The target is the type-2 KH domain of the GTPase Era from Fusobacterium nucleatum subsp. nucleatum, a fold commonly used to bind RNA. The site spans a lysine-rich helical surface, the edge of the neighbouring β-sheet and nearby loops, and the binder is an antibody Fv. All structures and binding effects described here are computed, not measured.

Target sequence: TRDEIPHSVAIEIINVERKEGKKDKFDINIYVERDSQKGIIIGKDGKMLKEIGVEARKEIEELLGEKIYLGLWVKVKD

Starting Fv: VH: EVKLVESGGGLVKPGGSLKLSCAASGFTFSDHFMSWVRQSPEKRLEWVAEVSTDGKEKYYPDTVTGRFTISRDNAKNILYLEMSSLRSEDTAMYYCTRVSGLDGSVGLFSYWGQGTLVTVSA VL: DILLTQSPASLSASVGETVTITCRASENIKDRLAWYQQKQGKSPQLLVYNANKLAEGVPSRFSGSGSDTQFSLKINTLQPEDFGTYYCQHDFIFFATFGGGTKLEIK

Co-folded model of the target and the binder:
């Protein structure tokens, strides 16, 4: 999600694993420009990042029509 | 000082039902996802339920889906687990946990109660 | 599903020794592995998160390492209070699984 986030945030899907009869596994990087932005995206005790994960998982599952595993990493761009 | 105190465990017959409670204090309860983790007599740990801050999103593994319901009362700072259609394999110590995030990992269990014992036996 | 296999299932060691416990994941889980310590009669406590970062208040004699599928917890200079059972854990958003545990007995 990016509704409340500066234009400096980028999303990269690192890996999608598909296996017959198994949930798809999505590994996603969220890139920010500076360490201070990393703290904003994660939020206190990870609350913001977890809420972002909730919305992302819902949107992906609705698009695919199936349940998924979702992993998120917040990284600073070089 | 985060404090989590579980109650409501006991002995039930297979097919029975039980409702666990967890009283929370020392933090702003409504700001945190909460979870239940159980430990079998064989000492295996299993996550069994998680609920979002407002109580609207609920998550379960396949082992308990359809039989367990997690809920919360943010006005009273209480987390609940309703268990139905209980089986002997549900015998375990049930721990209330606060889900924590550290450095981008958001599925950590940093705070645990003392647990409440559920025994399912004929 | 992702399985975590811990080894050994149990071990005995003397105070002052250094021990290493391992956790193997059935799939690549990158750095999303945590370690918990459970002393007898107590609830688990977080020791390590993100494979190699110590939780607050954890003594520096504990260290985690590894990535992807192979992870280790090392305890240097064992103390009497270190006995108990150690669990590895990984998570995705709203999904967590634990290893089977490693029981550490001091003596």

Heavy-chain residues carry the prefix H:, light-chain residues carry L:, and target residues have no prefix. Numbering runs sequentially along each chain. At the start, the heavy chain lies mainly against the stretch from D45 to K58, while the light chain covers the strand from Y69 to W73 and reaches K25 and D27. Each mutant is made from the current lead and compared with it, beginning with the starting Fv.

The first mutant, H:D103V in CDR-H3, is expected to be a far weaker binder. The aspartate only grazes K38 and I42, yet with valine the complex can no longer be modelled with confidence, so there are no new contacts to read. The negative charge may matter near K38, or the loop may take its shape poorly with a β-branched residue here. The edit is dropped.

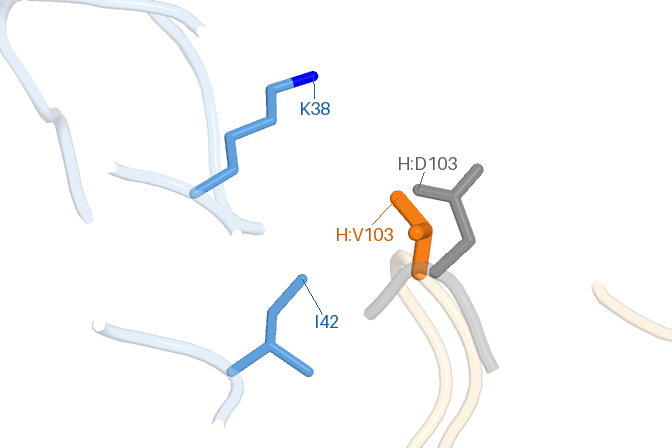
H:D103V near K38 and I42, with the old side chain in gray, the new one in orange and target residues in blue. Throughout, dashed lines are the polar contacts of just the one model drawn; the text counts only contacts that most of the models share.

With L:F95Y in CDR-L3, predicted binding is unchanged. Both rings rest against Y69, and the added hydroxyl finds no partner on the target. The starting Fv remains the current lead.

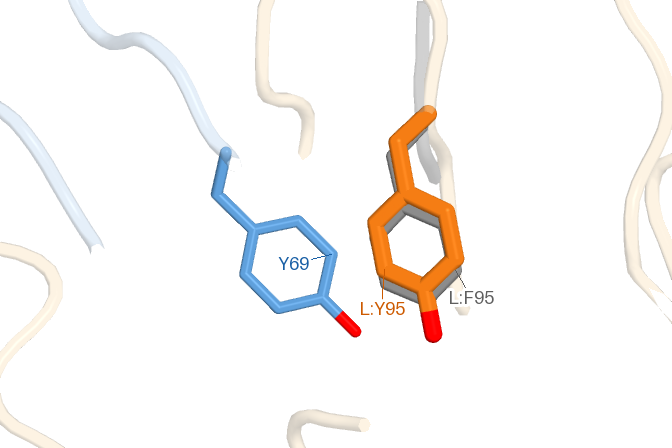
L:F95Y beside Y69.

Combining L:K30R in CDR-L1 with L:F95E is predicted to strengthen binding. Arginine keeps the lysine's salt bridge to D27 and its packing on W73. Glutamate still lies against Y69, but also forms salt bridges with K23 and R57, which phenylalanine cannot do. Nearby, L:I2 gains packing and a backbone hydrogen bond with Y69, and L:F92 reaches G71. The new charge pairing is a plausible cause, although neither edit is tested alone. Both are carried forward.

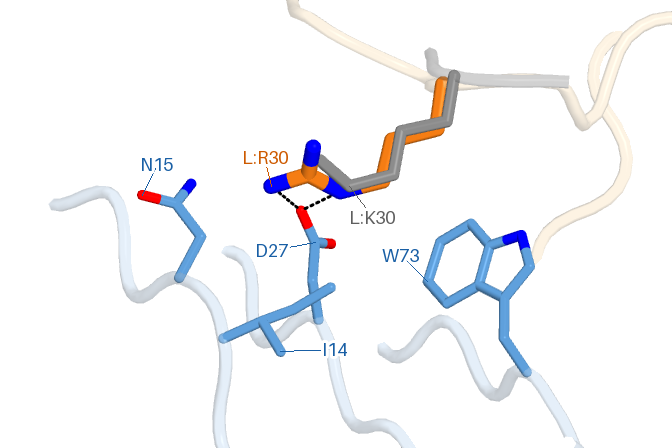
L:K30R with I14, N15, D27 and W73.

L:F92Y, in CDR-L3, leaves predicted affinity about where it was. Tyrosine preserves the packing on K25, Y69, L70 and G71, extends it to W73 and hydrogen-bonds to D27. Meanwhile L:E27 loses its salt bridges to K19 and K22, so gains and losses may cancel. Phenylalanine stays.

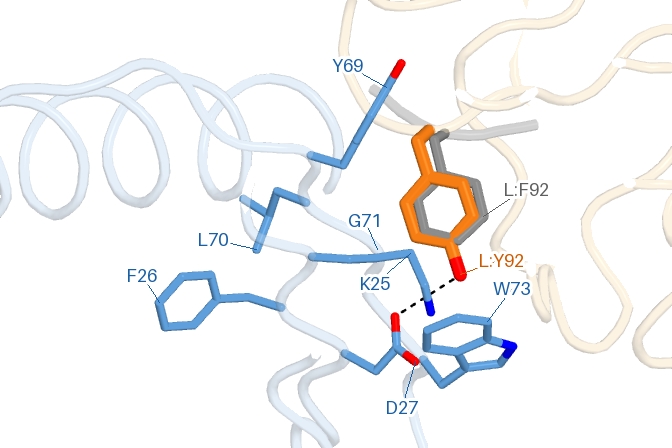
L:F92Y among K25, D27, Y69, L70, G71 and W73.

When L:F92Y is paired with its neighbour L:I93V, predicted binding again holds steady. The tyrosine now hydrogen-bonds to both K25 and D27. Valine, one carbon smaller than isoleucine, gives up packing on G53 and L70 but keeps contact with L72, along with the hydrogen bonds from its backbone to R57 and the L70 main chain. Such bonds need no particular side chain, which may explain the tolerance. Neither edit is kept.

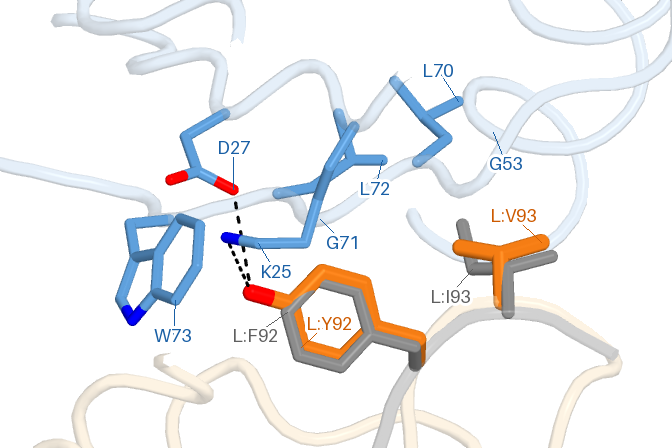
L:F92Y and L:I93V with K25, D27, G53, L70, G71, L72 and W73.

The mutant carrying H:Y59W in CDR-H2 and H:G104D in CDR-H3 is expected to be a stronger binder. Tyrosine hardly reaches V54, whereas the larger tryptophan packs against this hydrophobic helix residue. Glycine sits loosely near I42, L49 and L72, while aspartate contacts V74 and hydrogen-bonds to its backbone. A carboxylate is a good partner for an exposed main-chain amide at the edge of a sheet. Either edit could account for the gain, and both enter the current lead.

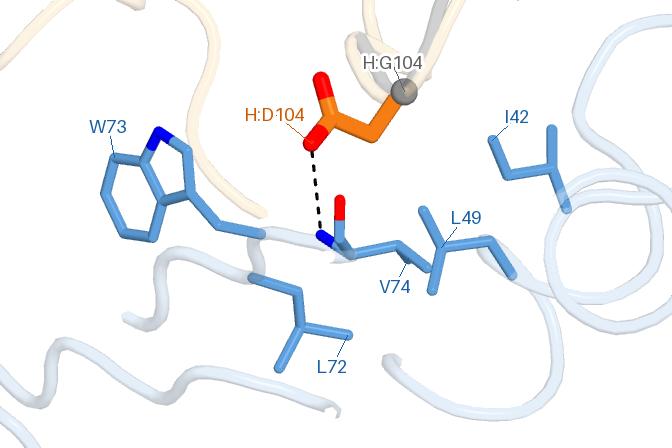
H:G104D with I42, L49, L72, W73 and V74.

H:V99I, in CDR-H3, makes no real difference to predicted binding. Valine and isoleucine both merely brush D45 and K50, so the extra carbon appears to have little to act on. The current lead keeps valine.

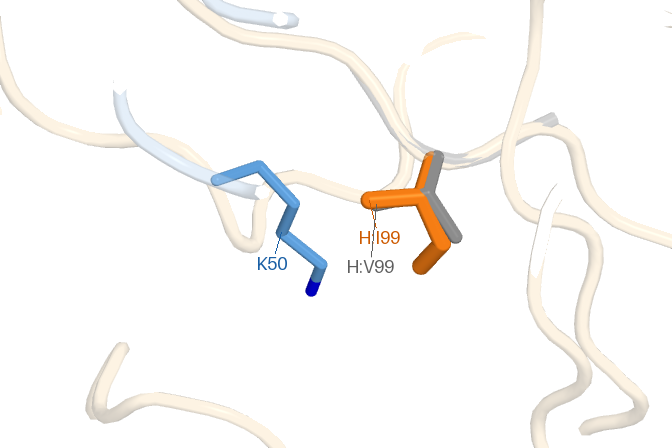
H:V99I near K50.

L:F92Y is tried again on the updated lead, and predicted affinity stays level. The ring keeps its usual packing, also touches D27, and hydrogen-bonds to K25 and D27, while L:E27 again loses its salt bridge to K19. Hydrogen bonds to exposed charged groups compete with water, which may be why they bring so little. The edit is set aside.

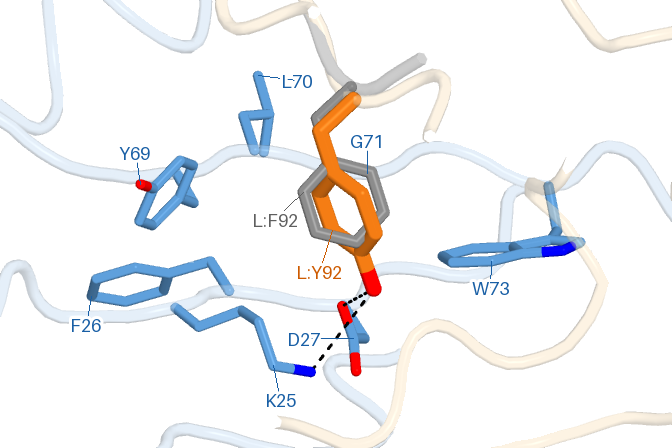
L:F92Y in the updated lead, with K25, D27, Y69, L70, G71 and W73.

For H:E57D in CDR-H2 together with H:V99S, predicted binding is essentially unchanged. The shorter aspartate still makes the salt bridge to K58, presumably helped by the flexibility of lysine. Serine stays as peripheral to D45 and K50 as valine is. L:F94 loses its packing on R57, with no evident net cost. Neither edit is adopted.

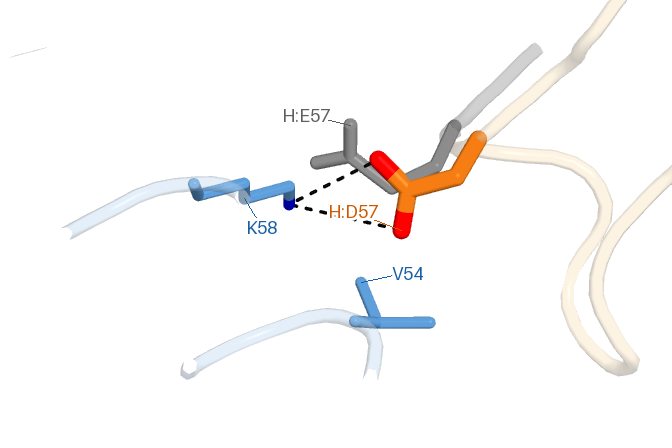
H:E57D with V54 and K58.

A mutant with H:V99I and L:F92W is expected to bind about as well as the current lead. This time the isoleucine packs on K50, and the tryptophan adds W73 to the surface that phenylalanine covers. H:V106, however, loses its backbone hydrogen bond to K50. There seems to be room for a larger ring at L:92 but no clear reward, and the current lead stands.

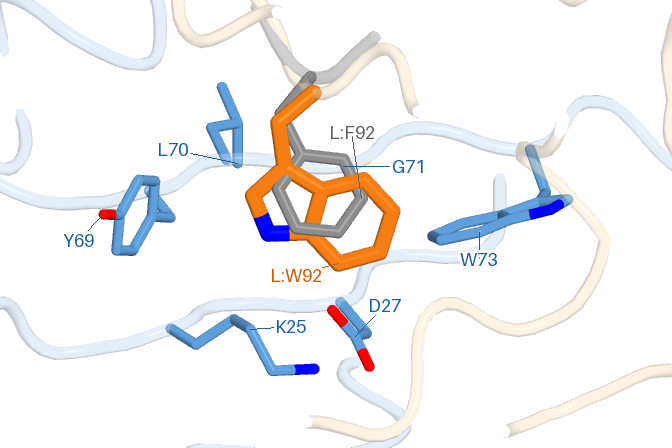
L:F92W against K25, D27, Y69, L70, G71 and W73.

H:G101V, in CDR-H3, is predicted to weaken binding. Glycine lets the loop approach D45 closely and hydrogen-bond to it through the backbone, including a main-chain-to-main-chain bond. Valine trades this for packing on G46. The damage spreads: H:R98 loses its salt bridge to D45, H:F33 loses contact with E51, and H:V106 leaves G46. A branched side chain probably pushes the loop out of position or disfavors a bend that glycine allows. Glycine is retained.

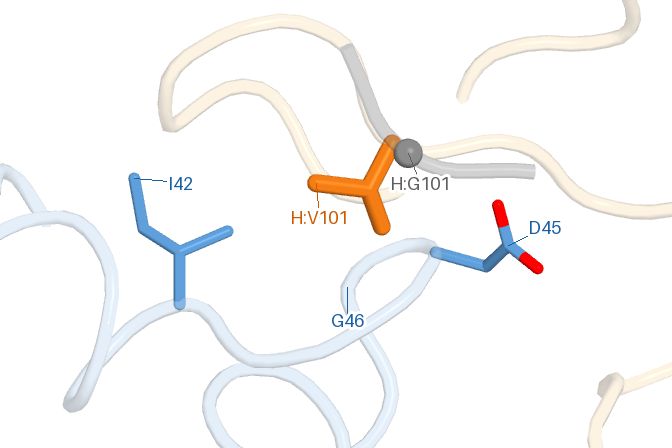
H:G101V with I42, D45 and G46.

On its own, L:I93V has no appreciable effect on predicted affinity. Valine packs on G53 and L70 as isoleucine does, and also touches V54. Its backbone hydrogen bond shifts from R57 to K50, but the main-chain pairing with L70 persists, as it did in the earlier valine mutant. Either branched side chain seems to serve, and isoleucine stays.

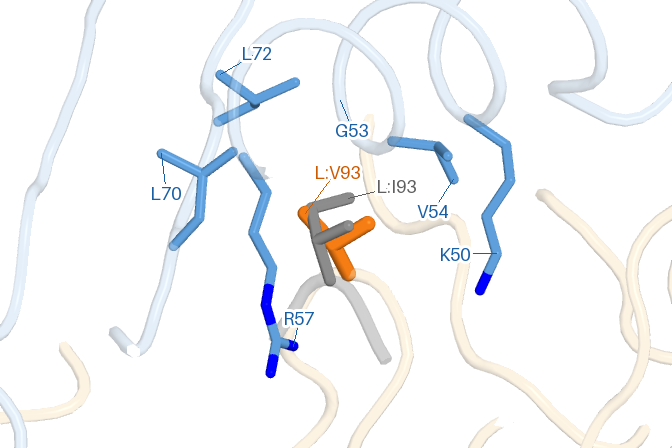
L:I93V among K50, G53, V54, R57, L70 and L72.

Predicted binding is unchanged by L:N28D in CDR-L1. The hydrogen bond to K25 comes from the backbone and survives the swap. The new carboxylate lies near the negative E17, and L:R30 now sits close to the positive K75. These like charges carry no visible penalty, perhaps because water screens them, but the added acid gains no salt bridge either. It is not kept.

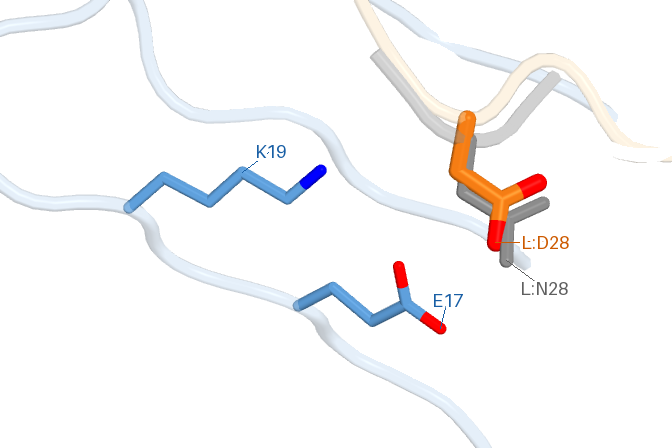
L:N28D near E17 and K19.

With the reversion H:D104G and the edit L:F92I together, predicted affinity falls. Glycine gives up the packing and hydrogen bond at V74. Isoleucine still touches Y69 and L70 but lacks the ring's reach to K25 and G71. In addition, H:D103 loses the salt bridge it makes with K38 in the current lead, and L:I93 loses packing on G53 and L70. The result fits a role for both the aspartate and the aromatic ring, but cannot divide the loss between them. Both edits are discarded.

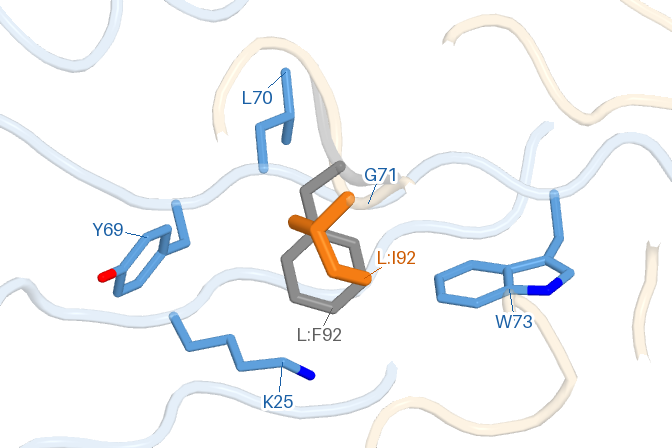
L:F92I with K25, Y69, L70, G71 and W73.

The mutant H:V106P, in CDR-H3, is expected to be a weaker binder. Valine packs on G46, L49 and K50 and makes a backbone hydrogen bond to K50, while proline keeps only the K50 packing. H:G101 also loses a hydrogen bond to D45, L:I2 loses its bond to Y69, and L:F92 comes off G71. The K50 hydrogen bond disappeared in an earlier mutant without a net penalty, so lost packing and a loop constrained by proline are likelier explanations. Valine remains.

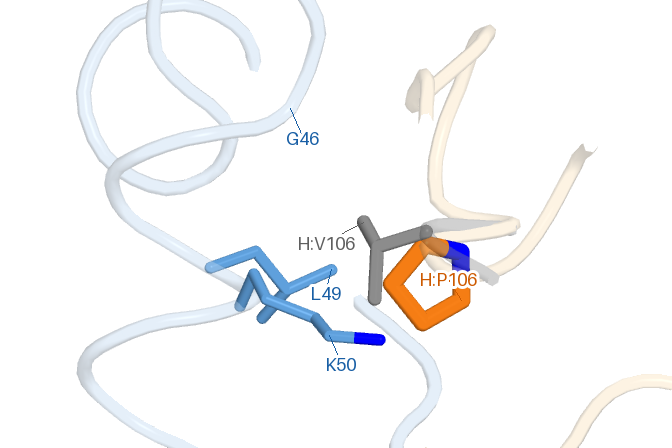
H:V106P against G46, L49 and K50.

Predicted binding is improved by L:F94V in CDR-L3. Phenylalanine packs on K50, V54 and R57, whereas valine touches only R57. The neighbouring L:I93 gains packing on V54, while the hydrogen bond from L:I2 to Y69 and the contact of L:F92 with G71 are lost. These contacts do not readily explain the gain, though removing a bulky ring may let the loop settle against the helix. This mutant becomes the current lead.

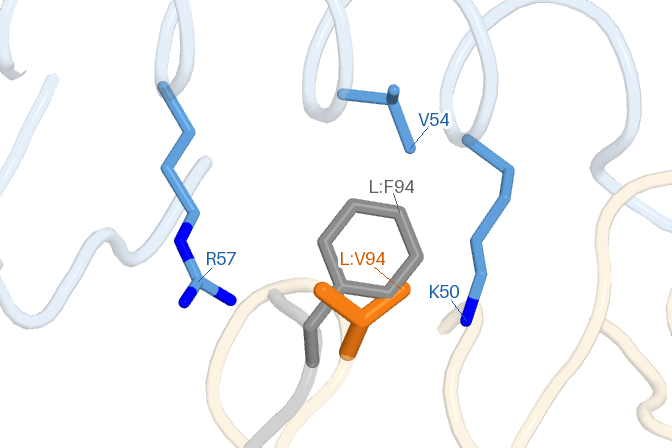
L:F94V with K50, V54 and R57.

H:T53I, in CDR-H2, neither raises nor lowers predicted affinity appreciably. Threonine lies at the fringe of K47 and E51, and isoleucine reaches far enough to pack on K47. Contact with a flexible surface lysine probably buries too little to matter, and the edit is not carried forward.

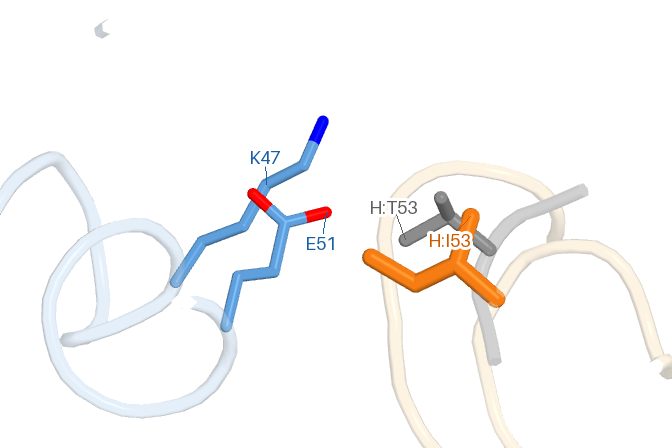
H:T53I near K47 and E51.

The best design overall carries H:Y59W, H:G104D, L:K30R, L:F94V and L:F95E. It is predicted to bind far more strongly than the starting Fv, and its interface is modelled with confidence.

Final Fv: VH: EVKLVESGGGLVKPGGSLKLSCAASGFTFSDHFMSWVRQSPEKRLEWVAEVSTDGKEKWYPDTVTGRFTISRDNAKNILYLEMSSLRSEDTAMYYCTRVSGLDDSVGLFSYWGQGTLVTVSA VL: DILLTQSPASLSASVGETVTITCRASENIRDRLAWYQQKQGKSPQLLVYNANKLAEGVPSRFSGSGSDTQFSLKINTLQPEDFGTYYCQHDFIVEATFGGGTKLEIK

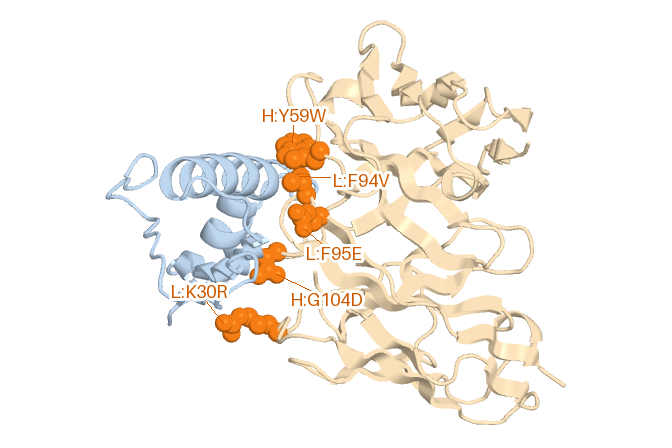
The whole final complex, with the target in pale blue, the binder in pale orange and the side chains that differ from the start as orange spheres.

The predictions favor a binder that meets this target's positive charges with well-placed acids: H:D103 at K38 and L:E95 at K23 and R57, supported by H:D31 at K47, H:E50 at K50 and either glutamate or aspartate at H:57 for K58. The target's D45 and D27 are answered by H:R98 and L:R30. In CDR-H3, the models favor glycine at H:101 for a close approach to D45, valine at H:106 against G46, L49 and K50, and aspartate at H:104 for the V74 backbone. H:F33 and H:W59 cover V54. The support for H:W59, H:D104, L:R30 and L:E95 comes only from paired edits.

Along the sheet edge, the favored CDR-L3 has an aromatic ring at L:92, isoleucine or valine at L:93 with its backbone paired to L70, and valine in preference to phenylalanine at L:94. The changes tried at H:53, H:99 and L:28 offer little, as do extra hydrogen bonds from L:92. The predictions argue against trading the H:103 acid for valine, adding a branched side chain at H:101, putting proline at H:106, or removing the H:104 aspartate and the L:92 ring together.